The starting design is a nanobody that sits against a largely helical face of a bacterial ABM domain-containing protein, held mainly by its CDR2 and CDR3 loops.

Target sequence: MLIIEGWLHFAPGEIDKFAEAARIMVEATHQEEGCLHYSFARDMANPDILRIAERWTDDAALDAHLTSPHMAAFGAGLAQVERIGADIRLYNGDEVRRIM

Starting nanobody: QVQLVESGGGLVQAGGSLRLSCAASGRTFSELVMAWFRQAPGKEREFVAAVKPDGRTNYADSVKGRFTISRDNAKNTVFLQMNSLKPEDTAVYYCAAAEDFYLFWLNPGEGYWGQGTQVTVSS

Here is the predicted structure of the unmutated complex.
Amino acid sequence: MLIIEGWLHFAPGEIDKFAEAARIMVEATHQEEGCLHYSFARDMANPDILRIAERWTDDAALDAHLTSPHMAAFGAGLAQVERIGADIRLYNGDEVRRIM
Amino acid sequence: QVQLVESGGGLVQAGGSLRLSCAASGRTFSELVMAWFRQAPGKEREFVAAVKPDGRTNYADSVKGRFTISRDNAKNTVFLQMNSLKPEDTAVYYCAAAEDFYLFWLNPGEGYWGQGTQVTVSS
């Protein structure tokens, strides 16, 4: 299982300009085969930070996501807003157990 | 530092074929994701095809079954075989390289880009 987590840090006030593009990306991505989880969320401690959480069945599923039209649209939307930082990491791992 | 030079573009009639080449100079070619993008006048740059270091390939839906990407790590070269060309394939084709595919979307300035080669498909 592939796990992606991280954050995008937008310049003050810019994150709201990106909200529609982010929503569209989440909705389209949920239709993809091999998407186990896909979520964008606003950070409770810093409202200019967008948190990212994703789980994918395998490399083929993630590859299809990265080459999709909605990924390209997401990238175009991201280019229109000012970002001041980012940290996004990919892990290969398995679920140990479901706690809740 | 990687430098990329495209060749093989030109004018072709609809239904024809072209083979694009991209010569890479510098180190680390075998460790990079190699890709082709294209840009038509007045449109945004769009993804065409990619080949990863492990040999896995991906294609835009609009070119699947018609285009084939391949790489020759011994010659530091990536190719795009374009068959059954259509007028909507008319664009400048760019060779691109990055350490991770995400960089093409999230931070394209950390990637390497060629100068482009014109492909024109006449009806």

All structures and binding changes here are computational predictions rather than observations. Numbering is sequential along each chain, not by an antibody scheme.

In CDR2, Lys52 and Arg56 form salt bridges with target Asp63, while Asn58 and framework Phe47 rest on target Thr67. In CDR3, Phe101, Tyr102 and Trp105 gather around target Leu66, and the Leu106 backbone hydrogen-bonds to target Arg83. Each variant is built from and compared with the incumbent, the best design so far.

Swapping arginine 56 to tyrosine, leucine 106 to isoleucine and asparagine 107 to proline ranks worse. Tyr56 trades the salt bridge to target Asp63 for a hydrogen bond, and binder Asn58 loses its packing. Pro107 reaches target Leu78 and Ala79, apparently too little compensation.

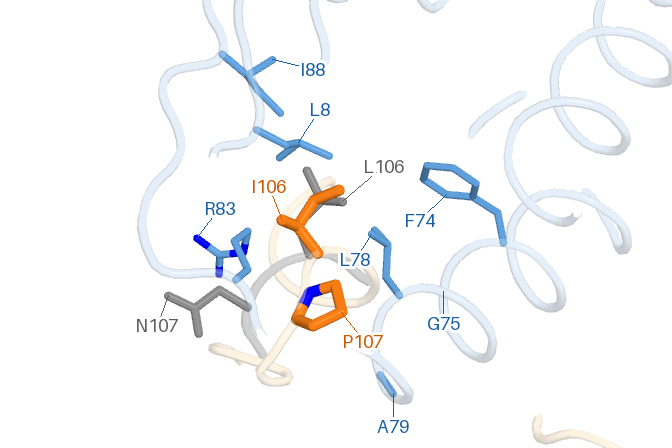
Leucine 106 to isoleucine and asparagine 107 to proline near target Leu78 and Arg83, with old side chains gray, new ones orange and target residues blue. In every panel, a dashed line is a polar contact in that particular model; some don't hold up in repeat predictions, and the text doesn't count them.

With lysine 52 to asparagine and arginine 56 to alanine, predicted binding is weaker. Both positive partners of target Asp63 are gone, a plausible cause, but the nanobody cannot be placed reliably.

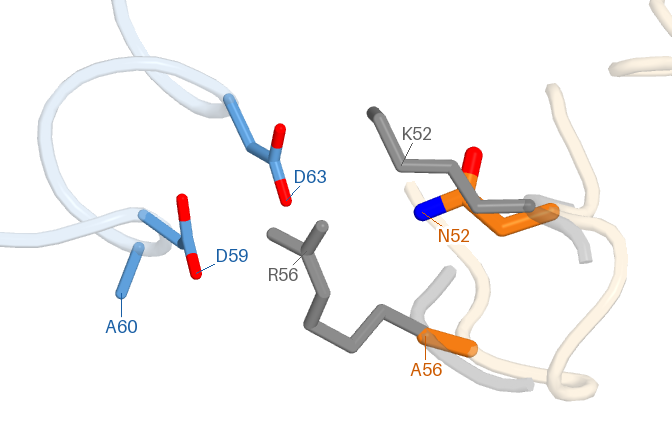
Lysine 52 to asparagine and arginine 56 to alanine near target Asp59 and Asp63.

Phenylalanine 101 to leucine with tryptophan 105 to methionine ranks better and becomes the incumbent. Leu101 still covers target Leu66 and Thr67, and Met105 lies against target Leu66 and Met71. Two hydrogen bonds from CDR3 disappear, but binder Asn58 gains one to target Thr67, and binder Tyr102 and Leu106 reach target Ile88 and Met71, respectively. The smaller pair may let its neighbors settle closer.

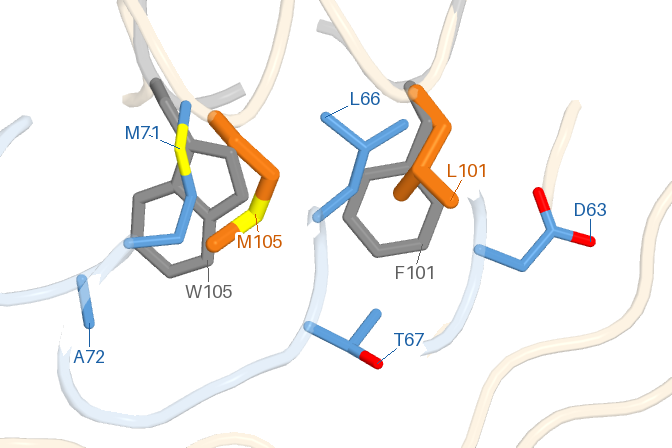
Phenylalanine 101 to leucine and tryptophan 105 to methionine near target Leu66, Thr67 and Met71.

Lysine 52 to arginine plus leucine 106 to arginine ranks far worse. Arg52 keeps the bridge to target Asp63, while Arg106 leaves target Met71 and bonds to target Tyr38 and Glu54. Burying charge beside target Phe74 may cost more than those bonds repay, though neither swap is isolated.

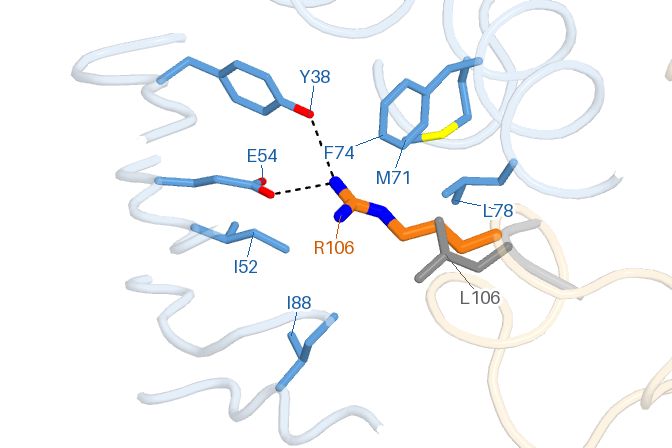
Leucine 106 to arginine among target Tyr38, Glu54 and Phe74.

Valine 33 to isoleucine gives stronger predicted binding and is carried forward. Neither version of this CDR1 residue touches the target consistently, so contacts do not explain the gain.

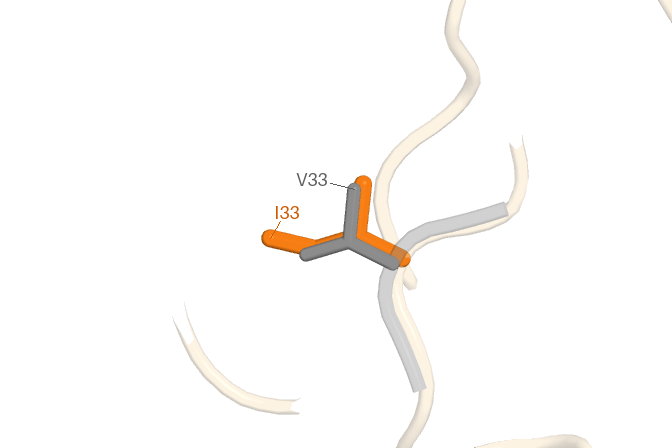
Valine 33 to isoleucine, with no target residue close enough to draw.

Changing tyrosine 102 to arginine makes predicted binding far weaker. Tyrosine hydrogen-bonds to target Glu54 and lies against target Ile4, Leu66 and Ile88. Arginine forms a salt bridge with that glutamate but lets go of Ile88. Binder Arg56 also loses its bridge to target Asp63, and binder Met105 leaves target Leu66, suggesting a cost spread across the interface.

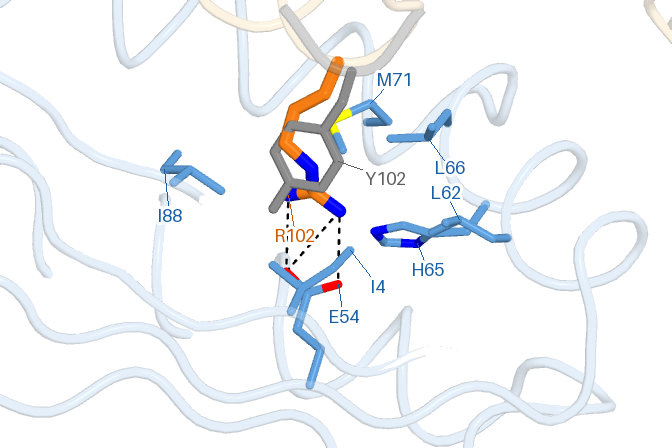
Tyrosine 102 to arginine near target Ile4, Glu54 and Leu66.

Tyrosine 102 to arginine together with methionine 105 to tryptophan ranks about level, so the incumbent stays. Arg102 now both bridges to target Glu54 and touches target Ile88, while Trp105 hydrogen-bonds to the backbone of target Leu66. Tryptophan seems to make the arginine tolerable, perhaps by anchoring the loop.

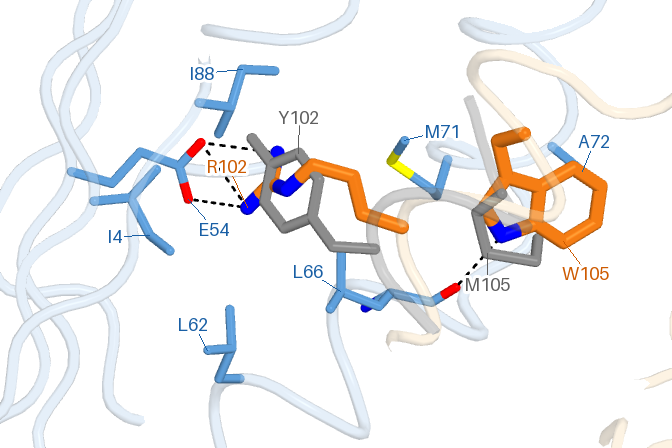
Tyrosine 102 to arginine and methionine 105 to tryptophan near target Glu54, Leu66 and Met71.

Combining tyrosine 102 to arginine, leucine 103 to arginine and methionine 105 to tryptophan leaves predicted binding essentially unchanged, and the variant is not kept. Arg102 and Trp105 repeat their previous contacts. Binder position 103 has no lasting target contact with either side chain, which fits its apparent indifference.

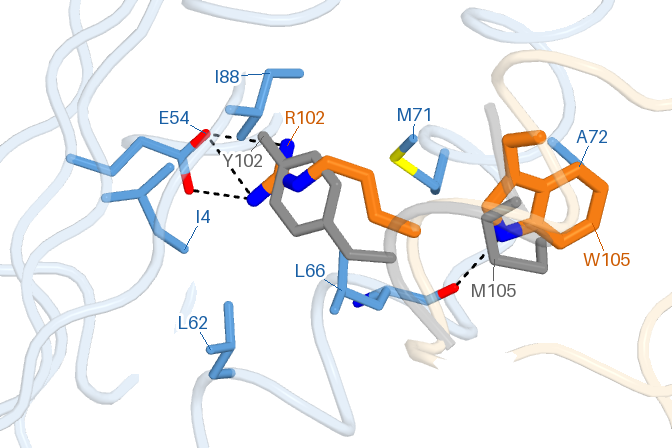
Tyrosine 102 to arginine and methionine 105 to tryptophan beside target Glu54, Leu66 and Ile88.

On its own, methionine 105 to tryptophan ranks worse. The bond to the backbone of target Leu66 returns, but binder Tyr102 loses target Ile88 and binder Asn58 loses its hydrogen bond to target Thr67. The value of the large ring thus appears to depend on the residue at binder position 102.

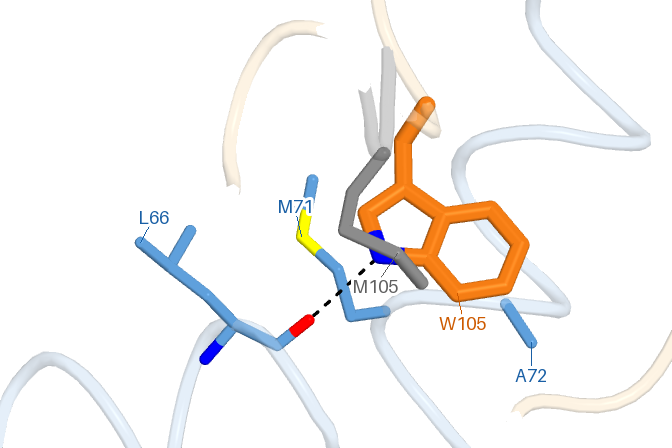
Methionine 105 to tryptophan near target Leu66, Met71 and Ala72.

After swapping asparagine 58 to lysine, predicted binding is far weaker. The short amide fits against target Thr67 and hydrogen-bonds to it. A long, charged chain probably cannot do the same, although there is no dependable pose to confirm this.

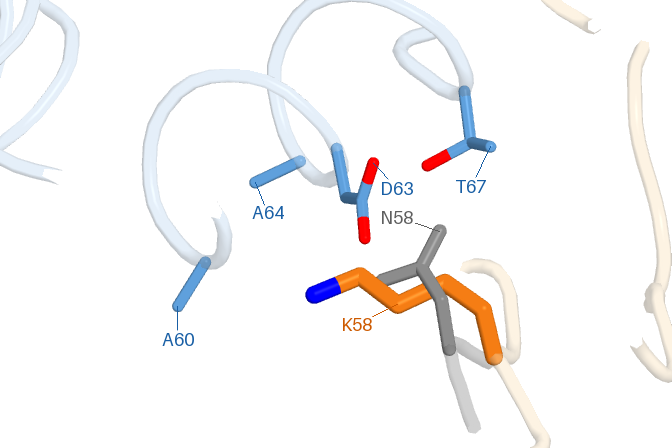
Asparagine 58 to lysine near target Asp63 and Thr67.

A variant with asparagine 58 to phenylalanine, leucine 101 to phenylalanine and leucine 106 to proline ranks far worse. Its placement is uncertain. Phe58 cannot supply a side-chain hydrogen bond to target Thr67, and proline may distort CDR3, but the effects cannot be separated.

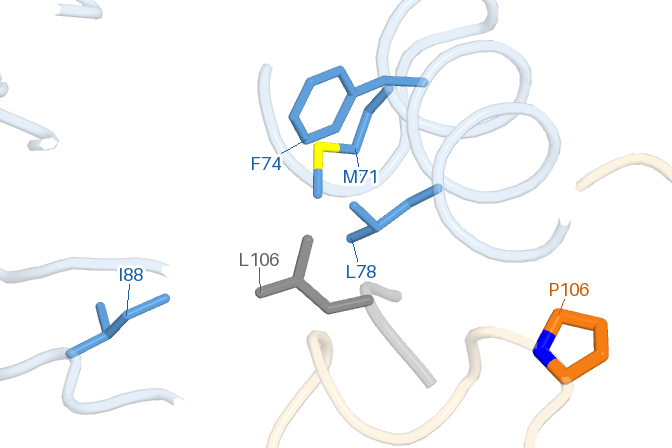
Leucine 106 to proline, laid onto the incumbent's pose near target Met71 and Phe74.

Tyrosine 102 to phenylalanine, leucine 106 to isoleucine and asparagine 107 to aspartate together rank about the same, and the incumbent holds. Phe102 retains target Ile4, Leu66 and Ile88, while Ile106 only grazes the target. Hydrogen bonds to target Glu54 and Arg83 vanish, which suggests that the ring of binder Tyr102 matters more than its hydroxyl.

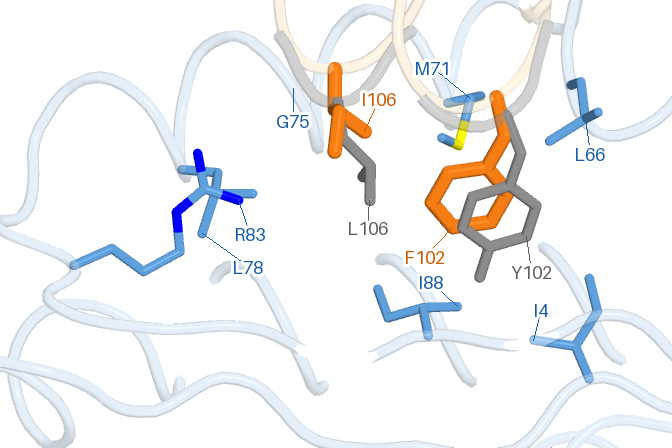
Tyrosine 102 to phenylalanine and leucine 106 to isoleucine near target Ile4, Leu66 and Met71.

Leucine 106 to glutamate yields far weaker predicted binding. The side chain abandons target Met71 and Phe74 for target Leu78 and a salt bridge with target Arg83, and binder Arg56 loses its bridge to target Asp63. As with arginine here, an ion pair seems a poor substitute for nonpolar packing.

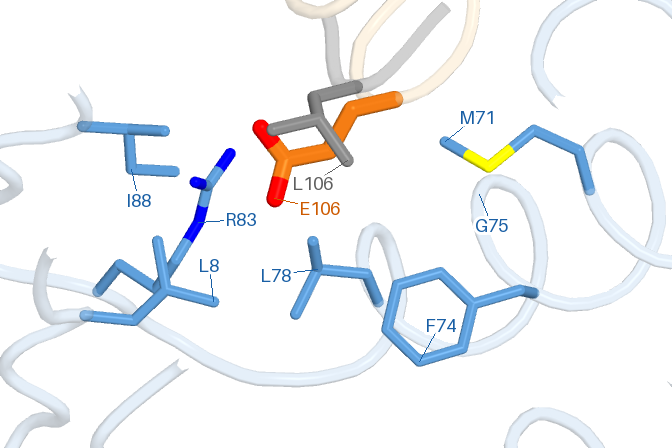
Leucine 106 to glutamate near target Phe74, Leu78 and Arg83.

Pairing leucine 101 to tyrosine with asparagine 107 to glycine ranks far worse. Tyr101 adds contact with target Asp63, but Gly107 drops the hydrogen bond to target Arg83, and binder Asn58 loses its own to target Thr67. Extra bulk, a looser loop or both could be responsible.

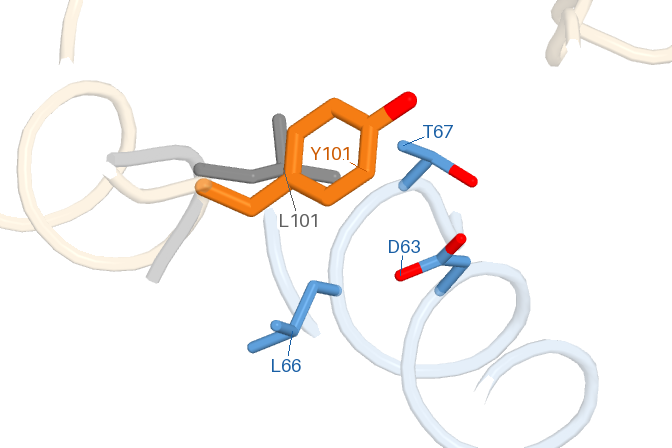
Leucine 101 to tyrosine near target Asp63, Leu66 and Thr67.

With aspartate 54 to asparagine, tyrosine 102 to arginine and methionine 105 to tryptophan, the nanobody ranks better and becomes the incumbent. Arg102 again pairs with target Glu54, and Trp105 bonds to the backbone of target Leu66. Those two swaps alone only draw level, so binder Asn54 appears to tip the balance, despite making no stable target contact. Removing a negative charge from a loop facing target Asp59 and Asp63 may ease repulsion.

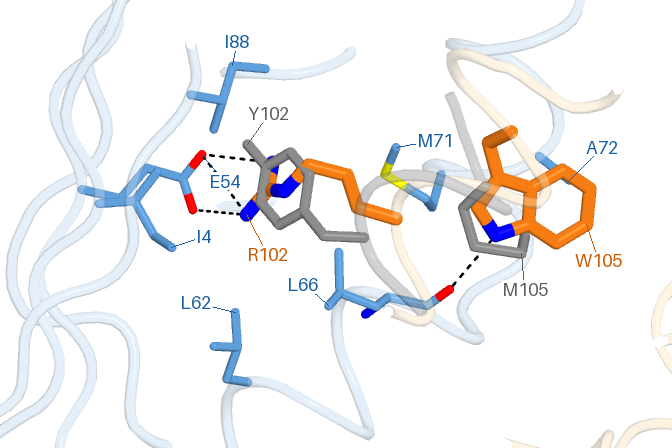
Tyrosine 102 to arginine and methionine 105 to tryptophan among target Glu54, Leu66 and Ala72.

Swapping leucine 101 to lysine, arginine 102 to isoleucine and tryptophan 105 to valine leaves predicted binding far weaker. Lys101 bridges to target Asp59 and Asp63, but the bridge to target Glu54 and the bond to the backbone of target Leu66 are lost. The added ion pairs apparently cannot replace them.

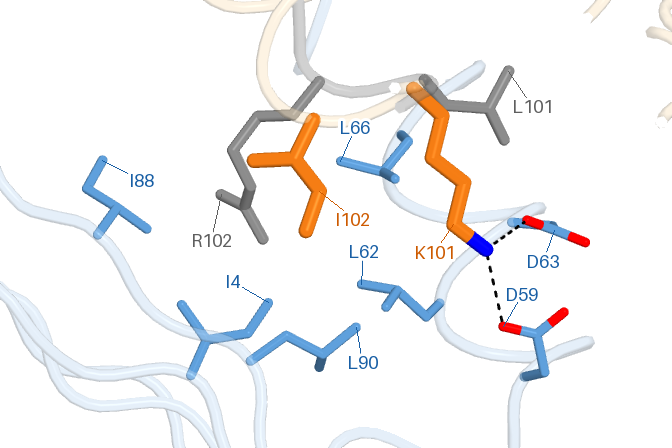
Leucine 101 to lysine and arginine 102 to isoleucine near target Asp59, Asp63 and Leu66.

Leucine 101 to tryptophan with leucine 106 to isoleucine ranks far worse. Trp101 hydrogen-bonds to target Asp63, and Ile106 exchanges target Phe74 for Met71. Binder Arg102 loses both target Glu54 and Ile88, possibly displaced by its bulkier neighbor.

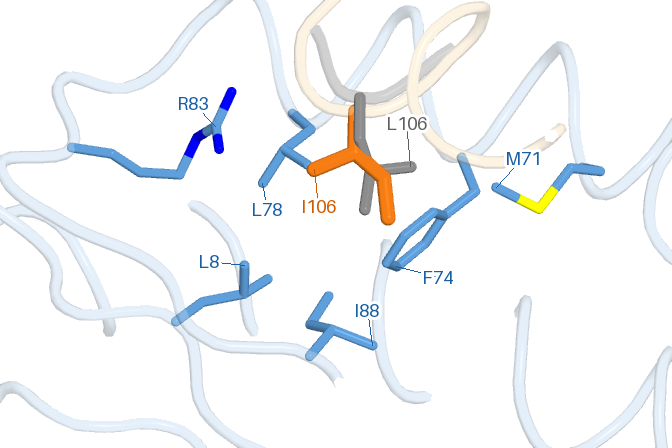
Leucine 106 to isoleucine near target Met71, Phe74 and Leu78.

For leucine 101 to glycine, lysine 52 to glycine and arginine 102 to methionine, predicted binding is far weaker. No trustworthy pose emerges. The swaps remove charged partners of target Asp63 and Glu54 along with a side chain covering target Leu66, and any of these losses could matter.

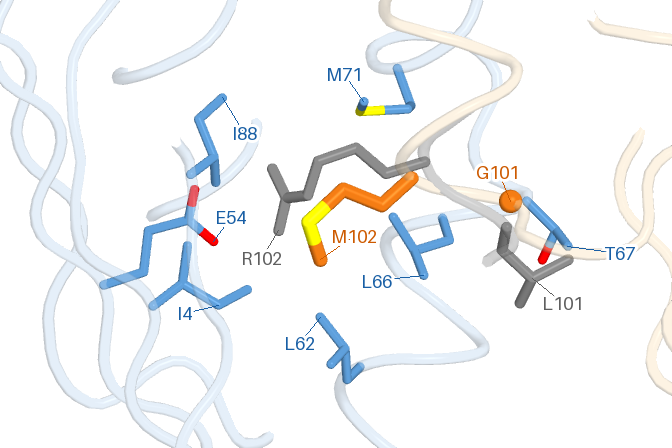
Leucine 101 to glycine and arginine 102 to methionine near target Glu54, Leu66 and Thr67.

The best design carries valine 33 to isoleucine, aspartate 54 to asparagine, phenylalanine 101 to leucine and tyrosine 102 to arginine, with the original Trp105 restored. It ranks far better than the start, and its interface is predicted with confidence.

Final nanobody: QVQLVESGGGLVQAGGSLRLSCAASGRTFSELIMAWFRQAPGKEREFVAAVKPNGRTNYADSVKGRFTISRDNAKNTVFLQMNSLKPEDTAVYYCAAAEDLRLFWLNPGEGYWGQGTQVTVSS

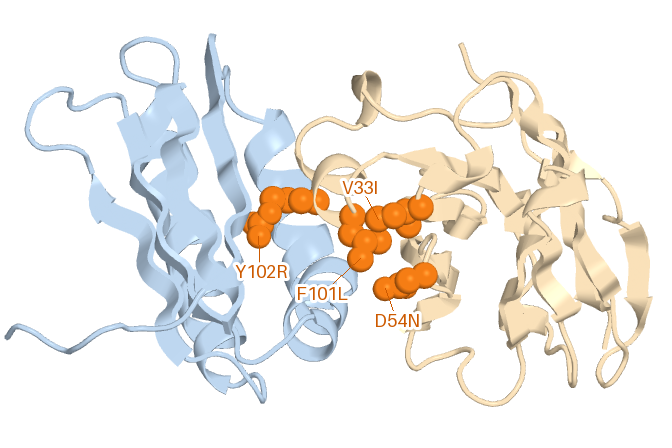
The final complex, with the target pale blue, the binder pale orange and side chains that differ from the start as orange spheres.

Against this target, the predictions favor a positive CDR2 beside a closely fitted CDR3. In CDR2, that means Lys52 and Arg56 facing target Asp63, the small, polar Asn58 against target Thr67, and neutral asparagine over aspartate at binder position 54. Isoleucine is preferred at binder position 33, for reasons the contacts do not reveal.

In CDR3, they favor a moderate nonpolar side chain, Leu101, over target Leu66 and Thr67, and another, Leu106, by target Phe74 and Leu78. The Leu106 backbone and Asn107 hydrogen-bond to target Arg83. Binder positions 102 and 105 are best chosen together: tyrosine does better with methionine, whereas arginine, reaching target Glu54 and Ile88, does better with tryptophan.

The predictions disfavor stripping the positive charges from CDR2, as well as variants with a long or bulky residue at binder position 58, a large ring in place of Leu101, or charge or proline at 106. A new salt bridge is not enough by itself, since several variants gain one, lose existing contacts and rank far worse.